# Nanobody mutations against a Micrococcales cysteine methyltransferase

The target is a cysteine methyltransferase from Micrococcales, possibly a single domain of it.

Target sequence: MGMIDEVRAIVAAIPAGSVATYGEIGRILGISPRQAGRAVSLLDEDVPTWRVVYAHGAPGPCHDGKAGALLKAEGVPFRNSHVDMTKIHANQPNNGGGVSRFPLPR

Starting nanobody, numbered sequentially along the chain: EVQLVESGGGLVQPGGSLRLSCTASGMISRILMMGWYRQAPGNQRELAATIVNGGKTIYADSVKGRFTISRDKNTVYLQMNSLKPEDTAVYYCHLLIDGGTILLEQYWGQGTQVTVSS

The predicted pose of the binder on its target:
Amino acid sequence: MGMIDEVRAIVAAIPAGSVATYGEIGRILGISPRQAGRAVSLLDEDVPTWRVVYAHGAPGPCHDGKAGALLKAEGVPFRNSHVDMTKIHANQPNNGGGVSRFPLPR
Amino acid sequence: EVQLVESGGGLVQPGGSLRLSCTASGMISRILMMGWYRQAPGNQRELAATIVNGGKTIYADSVKGRFTISRDKNTVYLQMNSLKPEDTAVYYCHLLIDGGTILLEQYWGQGTQVTVSS
Repeated sequence: MGMIDEVRAIVAAIPAGSVATYGEIGRILGISPRQAGRAVSLLDEDVPTWRVVYAHGAPGPCHDGKAGALLKAEGVPFRNSHVDMTKIHANQPNNGGGVSRFPLPR
Repeated sequence: EVQLVESGGGLVQPGGSLRLSCTASGMISRILMMGWYRQAPGNQRELAATIVNGGKTIYADSVKGRFTISRDKNTVYLQMNSLKPEDTAVYYCHLLIDGGTILLEQYWGQGTQVTVSS
């Protein structure tokens, strides 16, 4: 199971009406946002790659530029051509656990 | 705080079976994926099996047909059949949740040893 399959699993898990950033995926997997972006670009159409956006809410280049329209159809809030990241992250998480301290493989 | 409680590891002969379980407790928001990673000595940790939101299951090629993952609410199970020495590893429960402000929050179990040896 390679890095692309791990990225596929995370992207498949993003629910409709939500987005994740390339940086967030990178943090989860211990890779750079650029590595995450490359992996997302290699995924098939059977996972919701349009739900992965740049840090400031710009939709990714997938689906021939139709990612923004797909996000709007799912109810994702926009400010002009960008996802309104402030509305997506409106609730404060009550997170006591954080990230596991068990070592990740290199 | 979220806690993951794992059970079911152990020593088994080749061809044998084990069933792992992991229960998430605490303040659990929407579960995005829940499953198992494994790390064999000298290797990088790899995804073995997971269930993503919506019910889709994803397996490593090396375990397809032998492992079955299932989930009941906050508990995930891994039925491991036809075990091989290559399945020897520490198996880590993995939880990914929607944390609200931080969409992707991950949690790890402490790991359970599975040893397949004659």

None of these binders was made or tested, so every structure and binding effect is a prediction.

## Ile102Phe

The first candidate enlarged Ile102 in the binder's CDR3, which grazed target Arg27. Its predicted affinity came out behind the starting design's. No reliable binding arrangement emerged, so the contacts could not say why the aromatic ring fared worse here.

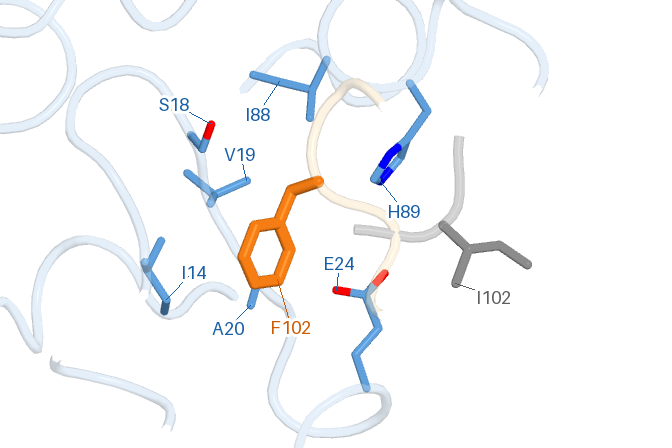
Ile102Phe laid onto the earlier pose near target Val19, Ala20, Glu24 and His89, with the old side chain gray, the new one orange and target residues blue. Throughout, dashed lines are the polar contacts of just the one model drawn; some don't hold up in repeat predictions, and the text doesn't count them.

## Thr50Ser

Thr50 in CDR2 lightly touched Ala9 on a target helix. With serine there, predicted engagement faded sharply, and the binder could not be placed with confidence. So faint a contact hardly explains the loss, though threonine's methyl group may have supported the binder's own structure.

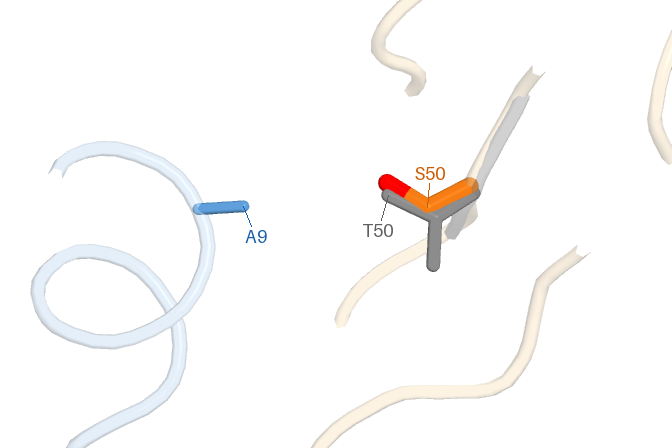
Thr50Ser laid onto the earlier pose beside target Ala9.

## Tyr107Phe

This mutation removed the hydroxyl of CDR3 Tyr107, a residue that hydrogen-bonded to target Asn95 and lay against target Gly98. It appeared to leave modeled binding unaffected and was not kept. The binder repositioned and the ring met target Val99, suggesting that the hydrogen bond was dispensable.

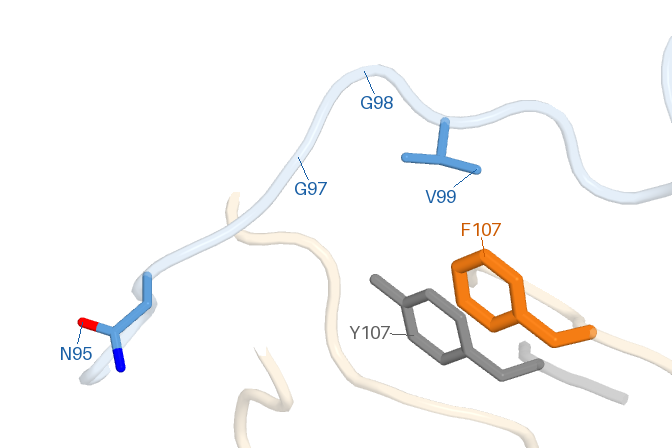
Tyr107Phe with target Asn95, Gly97, Gly98 and Val99.

## Leu32Val

Leu32 in CDR1 rested on Pro15, in a target loop. The predicted verdict on valine was a badly impaired binder, with no dependable docked structure. Valine is shorter and branches close to the backbone, so it may have fitted the proline surface poorly.

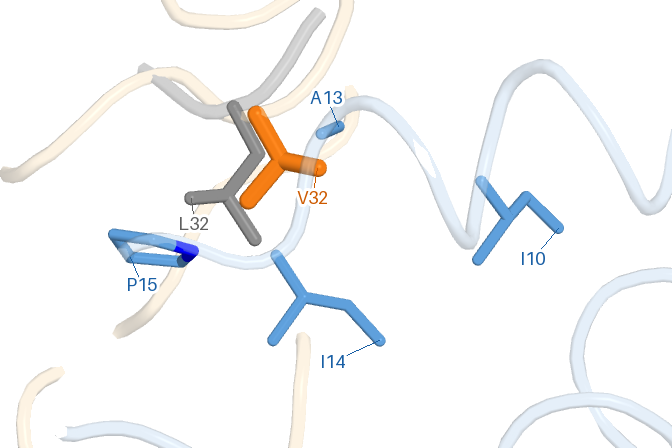
Leu32Val laid onto the earlier pose near target Ile10, Ala13, Ile14 and Pro15.

## Gly99Ser

Gly99 in the binder's CDR3 just reached target Pro93. For the serine candidate, computed binding showed a large loss relative to the best design so far. Its placement was uncertain, but the loop may need a backbone turn that glycine makes most easily, or may lack room for a side chain.

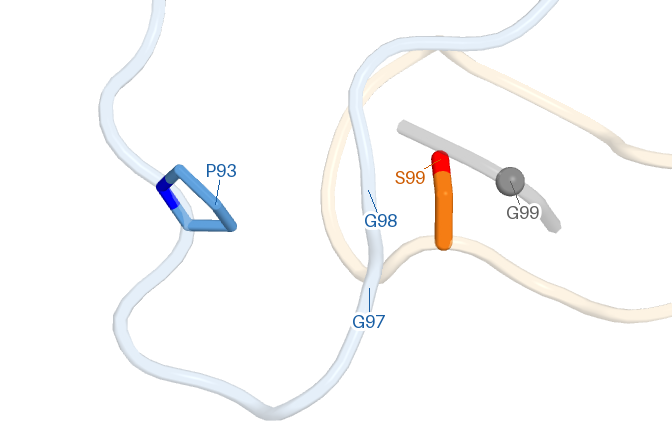
Gly99Ser with target Pro93, Gly97 and Gly98.

## Asn53Met

Asn53 in CDR2 skimmed target Ala12, Ala13 and Pro15. The methionine candidate's predicted affinity came out far behind, and no convincing complex was found. Although these target residues are nonpolar, a longer hydrophobic chain did not help, perhaps because the compact asparagine shaped the CDR2 turn.

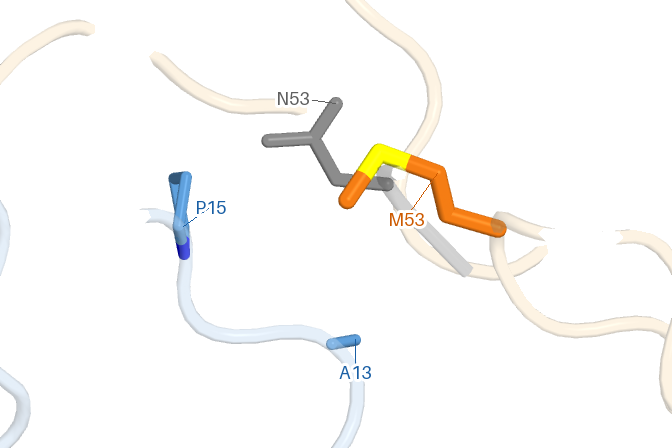
Asn53Met with target Ala13 and Pro15.

## Glu105Gln

This candidate neutralized CDR3 Glu105, which hydrogen-bonded to target Asn95. Predicted engagement remained steady, and the mutation was not adopted. The binder settled differently, with Gln105 making no lasting contact and its Leu103 gaining target His89. Neither the charge nor the hydrogen bond seemed essential.

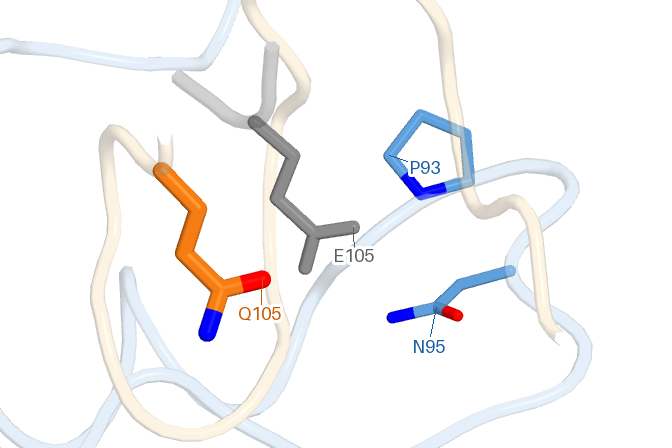
Glu105Gln with target Pro93 and Asn95.

## Glu105Arg

The same glutamate, partner of target Asn95, was next given the opposite charge. Modeled binding again appeared unaffected, so glutamate stayed. In an altered pose, Arg105 lay against target Val99 and Phe102. Binder Leu103 gained target Val19, while binder Arg45 and Val52 lost target Pro105 and Ala9, respectively. The position seemed indifferent to charge.

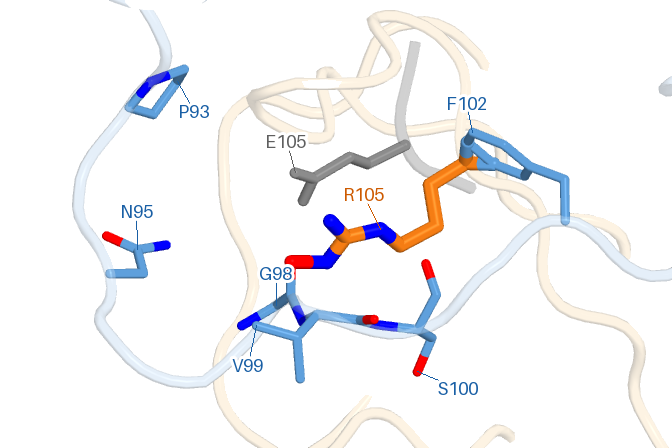
Glu105Arg with target Asn95, Val99, Ser100 and Phe102.

## Leu104Gln

Leu104 in CDR3 nestled among target Ala20 and the helical residues Glu24, Ile25 and Ile28. Glutamine was predicted to give a much weaker binder, and no trustworthy pose was obtained. A polar amide probably could not pay the cost of shedding water in this largely hydrophobic patch.

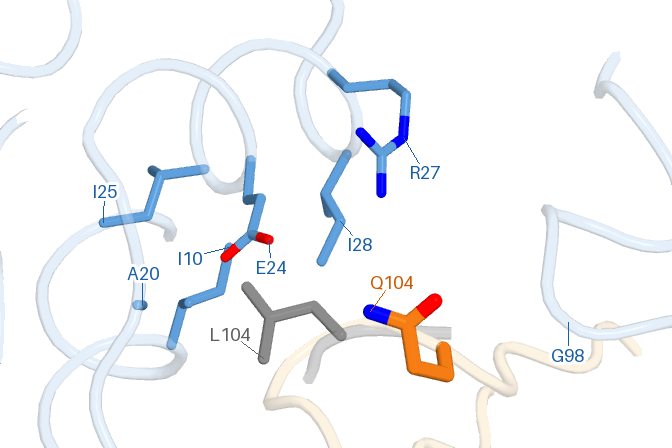
Leu104Gln with target Ile10, Ala20, Glu24, Ile25 and Ile28.

## Asp98Gln

Asp98 in CDR3 only brushed Ser18, in a target loop. With glutamine, computed binding showed a gain, and this candidate became the best design so far. Gln98 hydrogen-bonded to target Ser18, although binder Met33 lost target Ile10. The longer, neutral side chain probably reached a partner that aspartate could not use well.

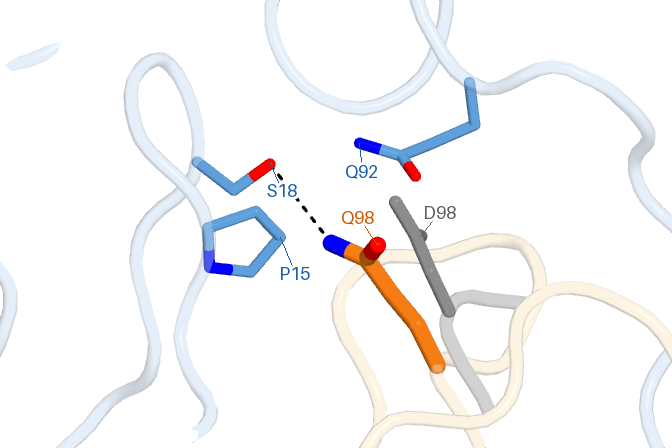
Asp98Gln with target Pro15, Ser18 and Gln92.

## Thr101Ser

With Gln98 in place, this candidate trimmed CDR3 Thr101, which glanced off target His89. Its predicted affinity came out even, and threonine was retained. The binder moved, but serine touched the histidine just as lightly, suggesting that the methyl group contributed little.

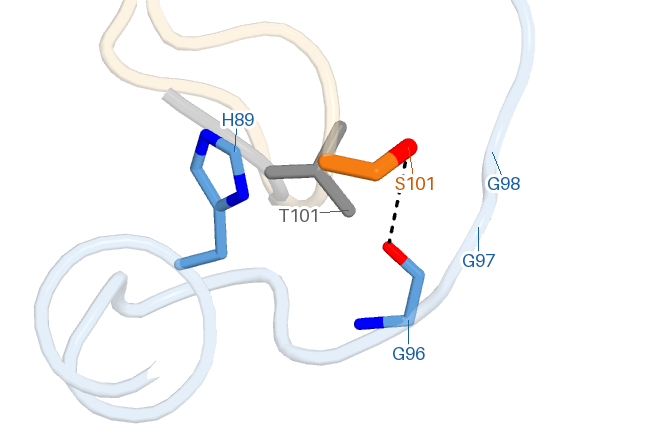
Thr101Ser with target His89, Gly96, Gly97 and Gly98.

## Leu104Phe

Binder Leu104 now contacted target Ala20, Glu24 and Ile28, and its backbone hydrogen-bonded to target Arg27. With phenylalanine, predicted engagement held steady, so leucine stayed. The ring kept the three packing partners and added target Ile10, which binder Leu96 lost. The backbone bond was no longer seen, and binder Leu103 gained target Ala20. Together with the glutamine result, this suggested that hydrophobicity mattered more here than exact size.

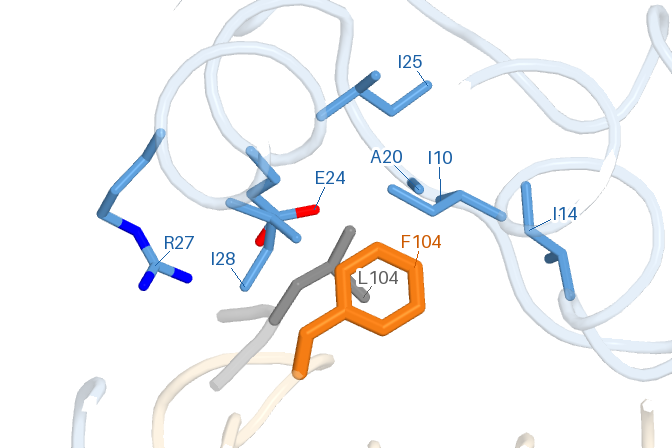
Leu104Phe with target Ile10, Ala20, Glu24, Arg27 and Ile28.

## Ile102Phe

This mutation was tried again in the Gln98 design, where binder Ile102 lay against target Met85, Ile88 and His89. This time it appeared to enhance modeled binding, and it was carried forward. Phe102 sat on a different helix, against target Glu24 and Arg27, whose aliphatic stems can support a flat ring. Binder Leu104 gained target Ile25, while binder Leu103 lost a backbone hydrogen bond to target Glu24. Since only residue 98 differed from the earlier attempt, Gln98 may have positioned the loop to accept the ring.

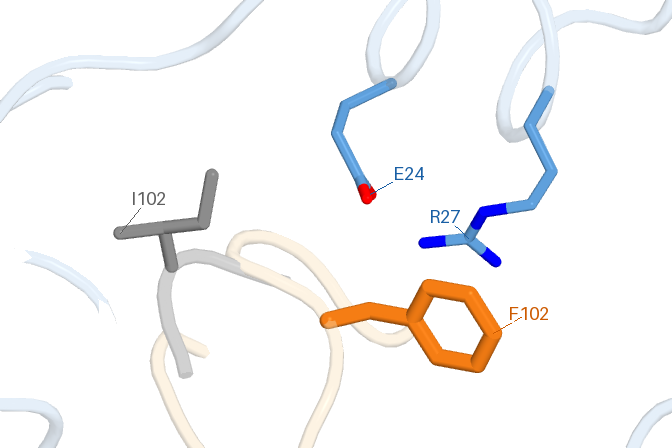
Ile102Phe with target Glu24 and Arg27, the old binder laid onto the new pose.

## Leu32Phe

In the design carrying Gln98 and Phe102, CDR1 Leu32 touched target Ala13 and Pro15. The predicted verdict on phenylalanine was a severely impaired binder. The ring kept both partners, but the binder was displaced. Its Gln98 traded the hydrogen bond to target Ser18 for one to target Gln92, its Leu47 lost target Glu6, and its Met33 regained target Ile10. With valine also faring poorly, this site seemed to require leucine's size and shape.

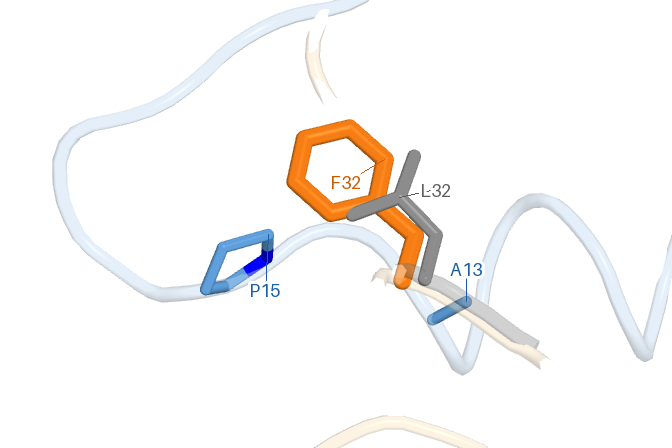
Leu32Phe with target Ala13 and Pro15.

## Leu103Val

Leu103 in CDR3 contacted target Val19, Ala20, Glu24, His89 and Gln92, with a backbone hydrogen bond to the last. Computed binding for the valine candidate showed a large loss. Val103 made only a backbone hydrogen bond to target Glu24, and binder Leu104 lost target Ile25. Valine was probably too short to fill the space between these target segments.

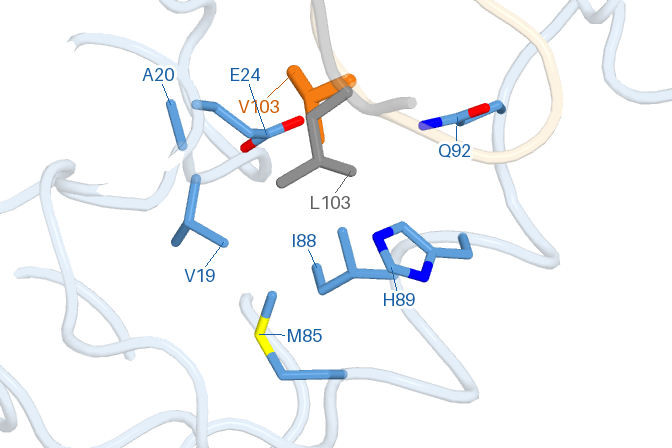
Leu103Val with target Val19, Ala20, Glu24, His89 and Gln92.

## Gln98Ser

This candidate shortened binder Gln98, the hydrogen-bond partner of target Ser18. Its predicted affinity came out behind the best design so far. Ser98 held no consistent contact, the binder shifted, and its Leu104 lost target Ile25. Like aspartate, serine probably lacked the necessary reach.

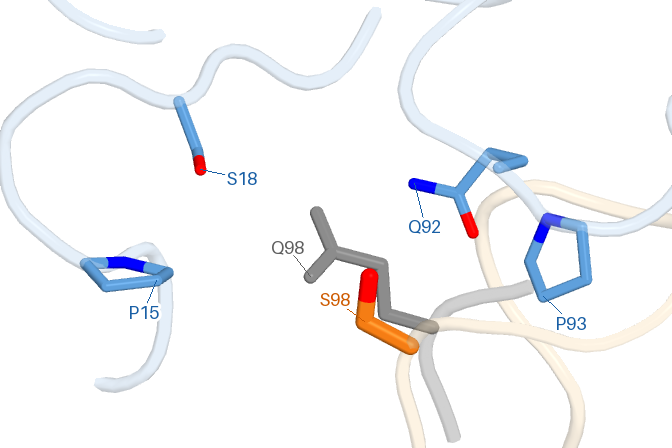
Gln98Ser with target Pro15, Ser18, Gln92 and Pro93.

## Met33Leu

Met33 in CDR1 leaned on target Ala9. With leucine, predicted engagement intensified, and the mutation joined Gln98 and Phe102 in the best design so far. Leu33 kept the same contact, while two backbone hydrogen bonds appeared in CDR3, from binder Gly99 to target Gln92 and from binder Leu103 to target Glu24. The less flexible leucine may have helped indirectly by steadying the neighboring loop.

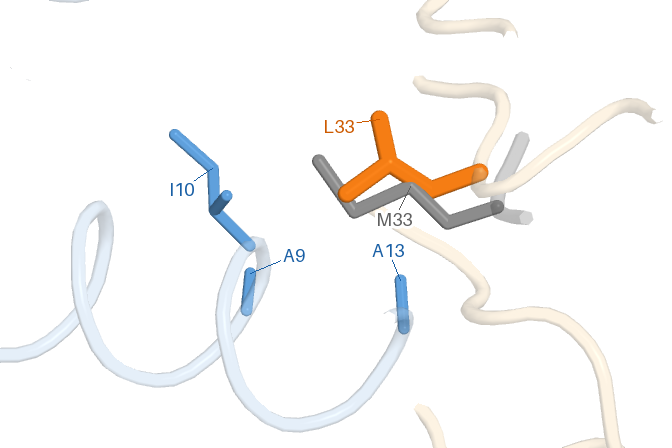
Met33Leu with target Ala9, Ile10 and Ala13.

## Ile28Gln

The binder's Ile28, in CDR1, had no persistent target contact. Glutamine appeared to leave modeled binding unchanged and was not kept. It grazed target Pro93 and Asn94. Binder Leu33 and Lys56 gained target Ala13 and Ala12, respectively, while binder Leu104 lost target Ile25. This peripheral position seemed to accept either chemistry.

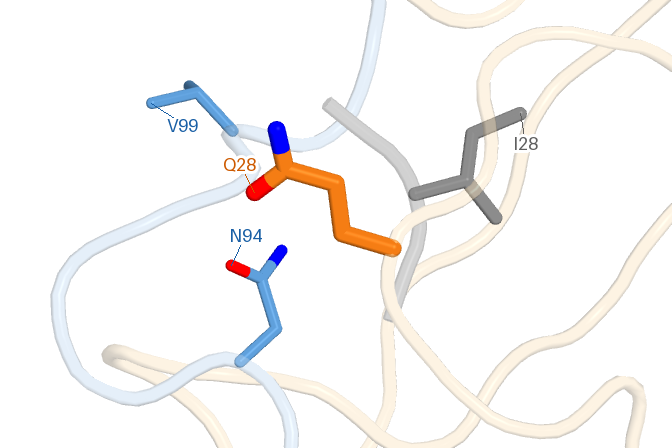
Ile28Gln with target Asn94 and Val99.

## Gly99Asn

Binder Gly99 now hydrogen-bonded through its backbone to target Gln92. Asparagine was predicted to give an impaired binder. It only brushed target Gln92, Asn95 and Gly96, and the bond disappeared. Binder Gln98, Phe102 and Leu103 also lost target Pro93, Arg27 and Ala20, respectively. As with serine, adding a side chain probably disturbed the CDR3 turn.

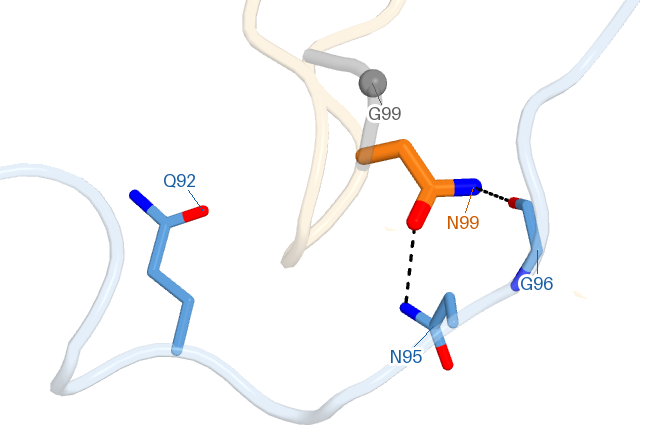
Gly99Asn with target Gln92, Asn95 and Gly96.

## The final design

The best design overall carried Met33Leu, Asp98Gln and Ile102Phe. It was predicted to bind far better than the starting nanobody, and its interface was modeled with confidence.

Final sequence: EVQLVESGGGLVQPGGSLRLSCTASGMISRILLMGWYRQAPGNQRELAATIVNGGKTIYADSVKGRFTISRDKNTVYLQMNSLKPEDTAVYYCHLLIQGGTFLLEQYWGQGTQVTVSS

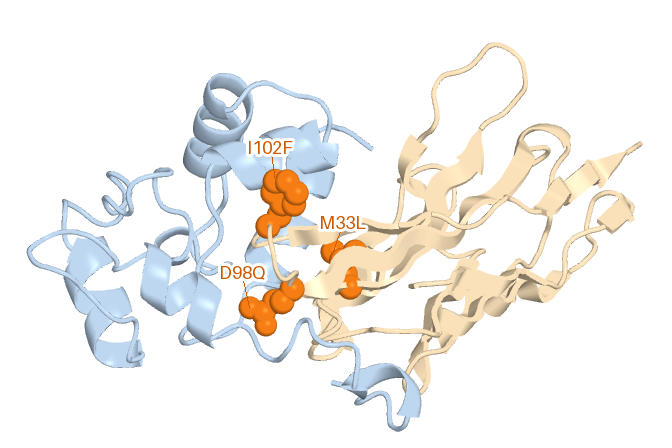
The final complex, with the target pale blue, the binder pale orange and the mutated side chains as orange spheres.

## What this target wants from a binder

The predictions favored a hydrophobic CDR3 core. Binder Leu103 spanned target Ala20, Glu24, His89 and Gln92, while Leu104 covered target Ala20, Glu24, Ile25 and Ile28, and both added backbone hydrogen bonds. Position 103 favored leucine's length, and 104 accepted leucine or phenylalanine. Beside them, the preferred residues were glutamine at 98 to reach target Ser18, glycine at 99 near target Gln92, and phenylalanine at 102 against target Glu24 and Arg27, the last only with Gln98 present.

On the target's alanine-rich first helix, the models favored leucines at binder positions 32 and 33, against target Ala13 and Ala9, with Thr50 and Asn53 left alone. Other modeled contacts were never probed by mutation, including binder Tyr37 with target Glu6, Val52 with the target's alanines, Leu96 with target Ile10 and Ile28, and the salt bridge from binder Lys56 to target Asp46.

Binder positions 28, 101, 105 and 107 tolerated the substitutions tried, without predicted gain. The changes to avoid were a polar residue at 104, shorter side chains at 98 or 103, added side chains at 99, and resizing Leu32 in either direction. Light contact did not make a residue safe to change, as positions 50, 53 and 99 showed.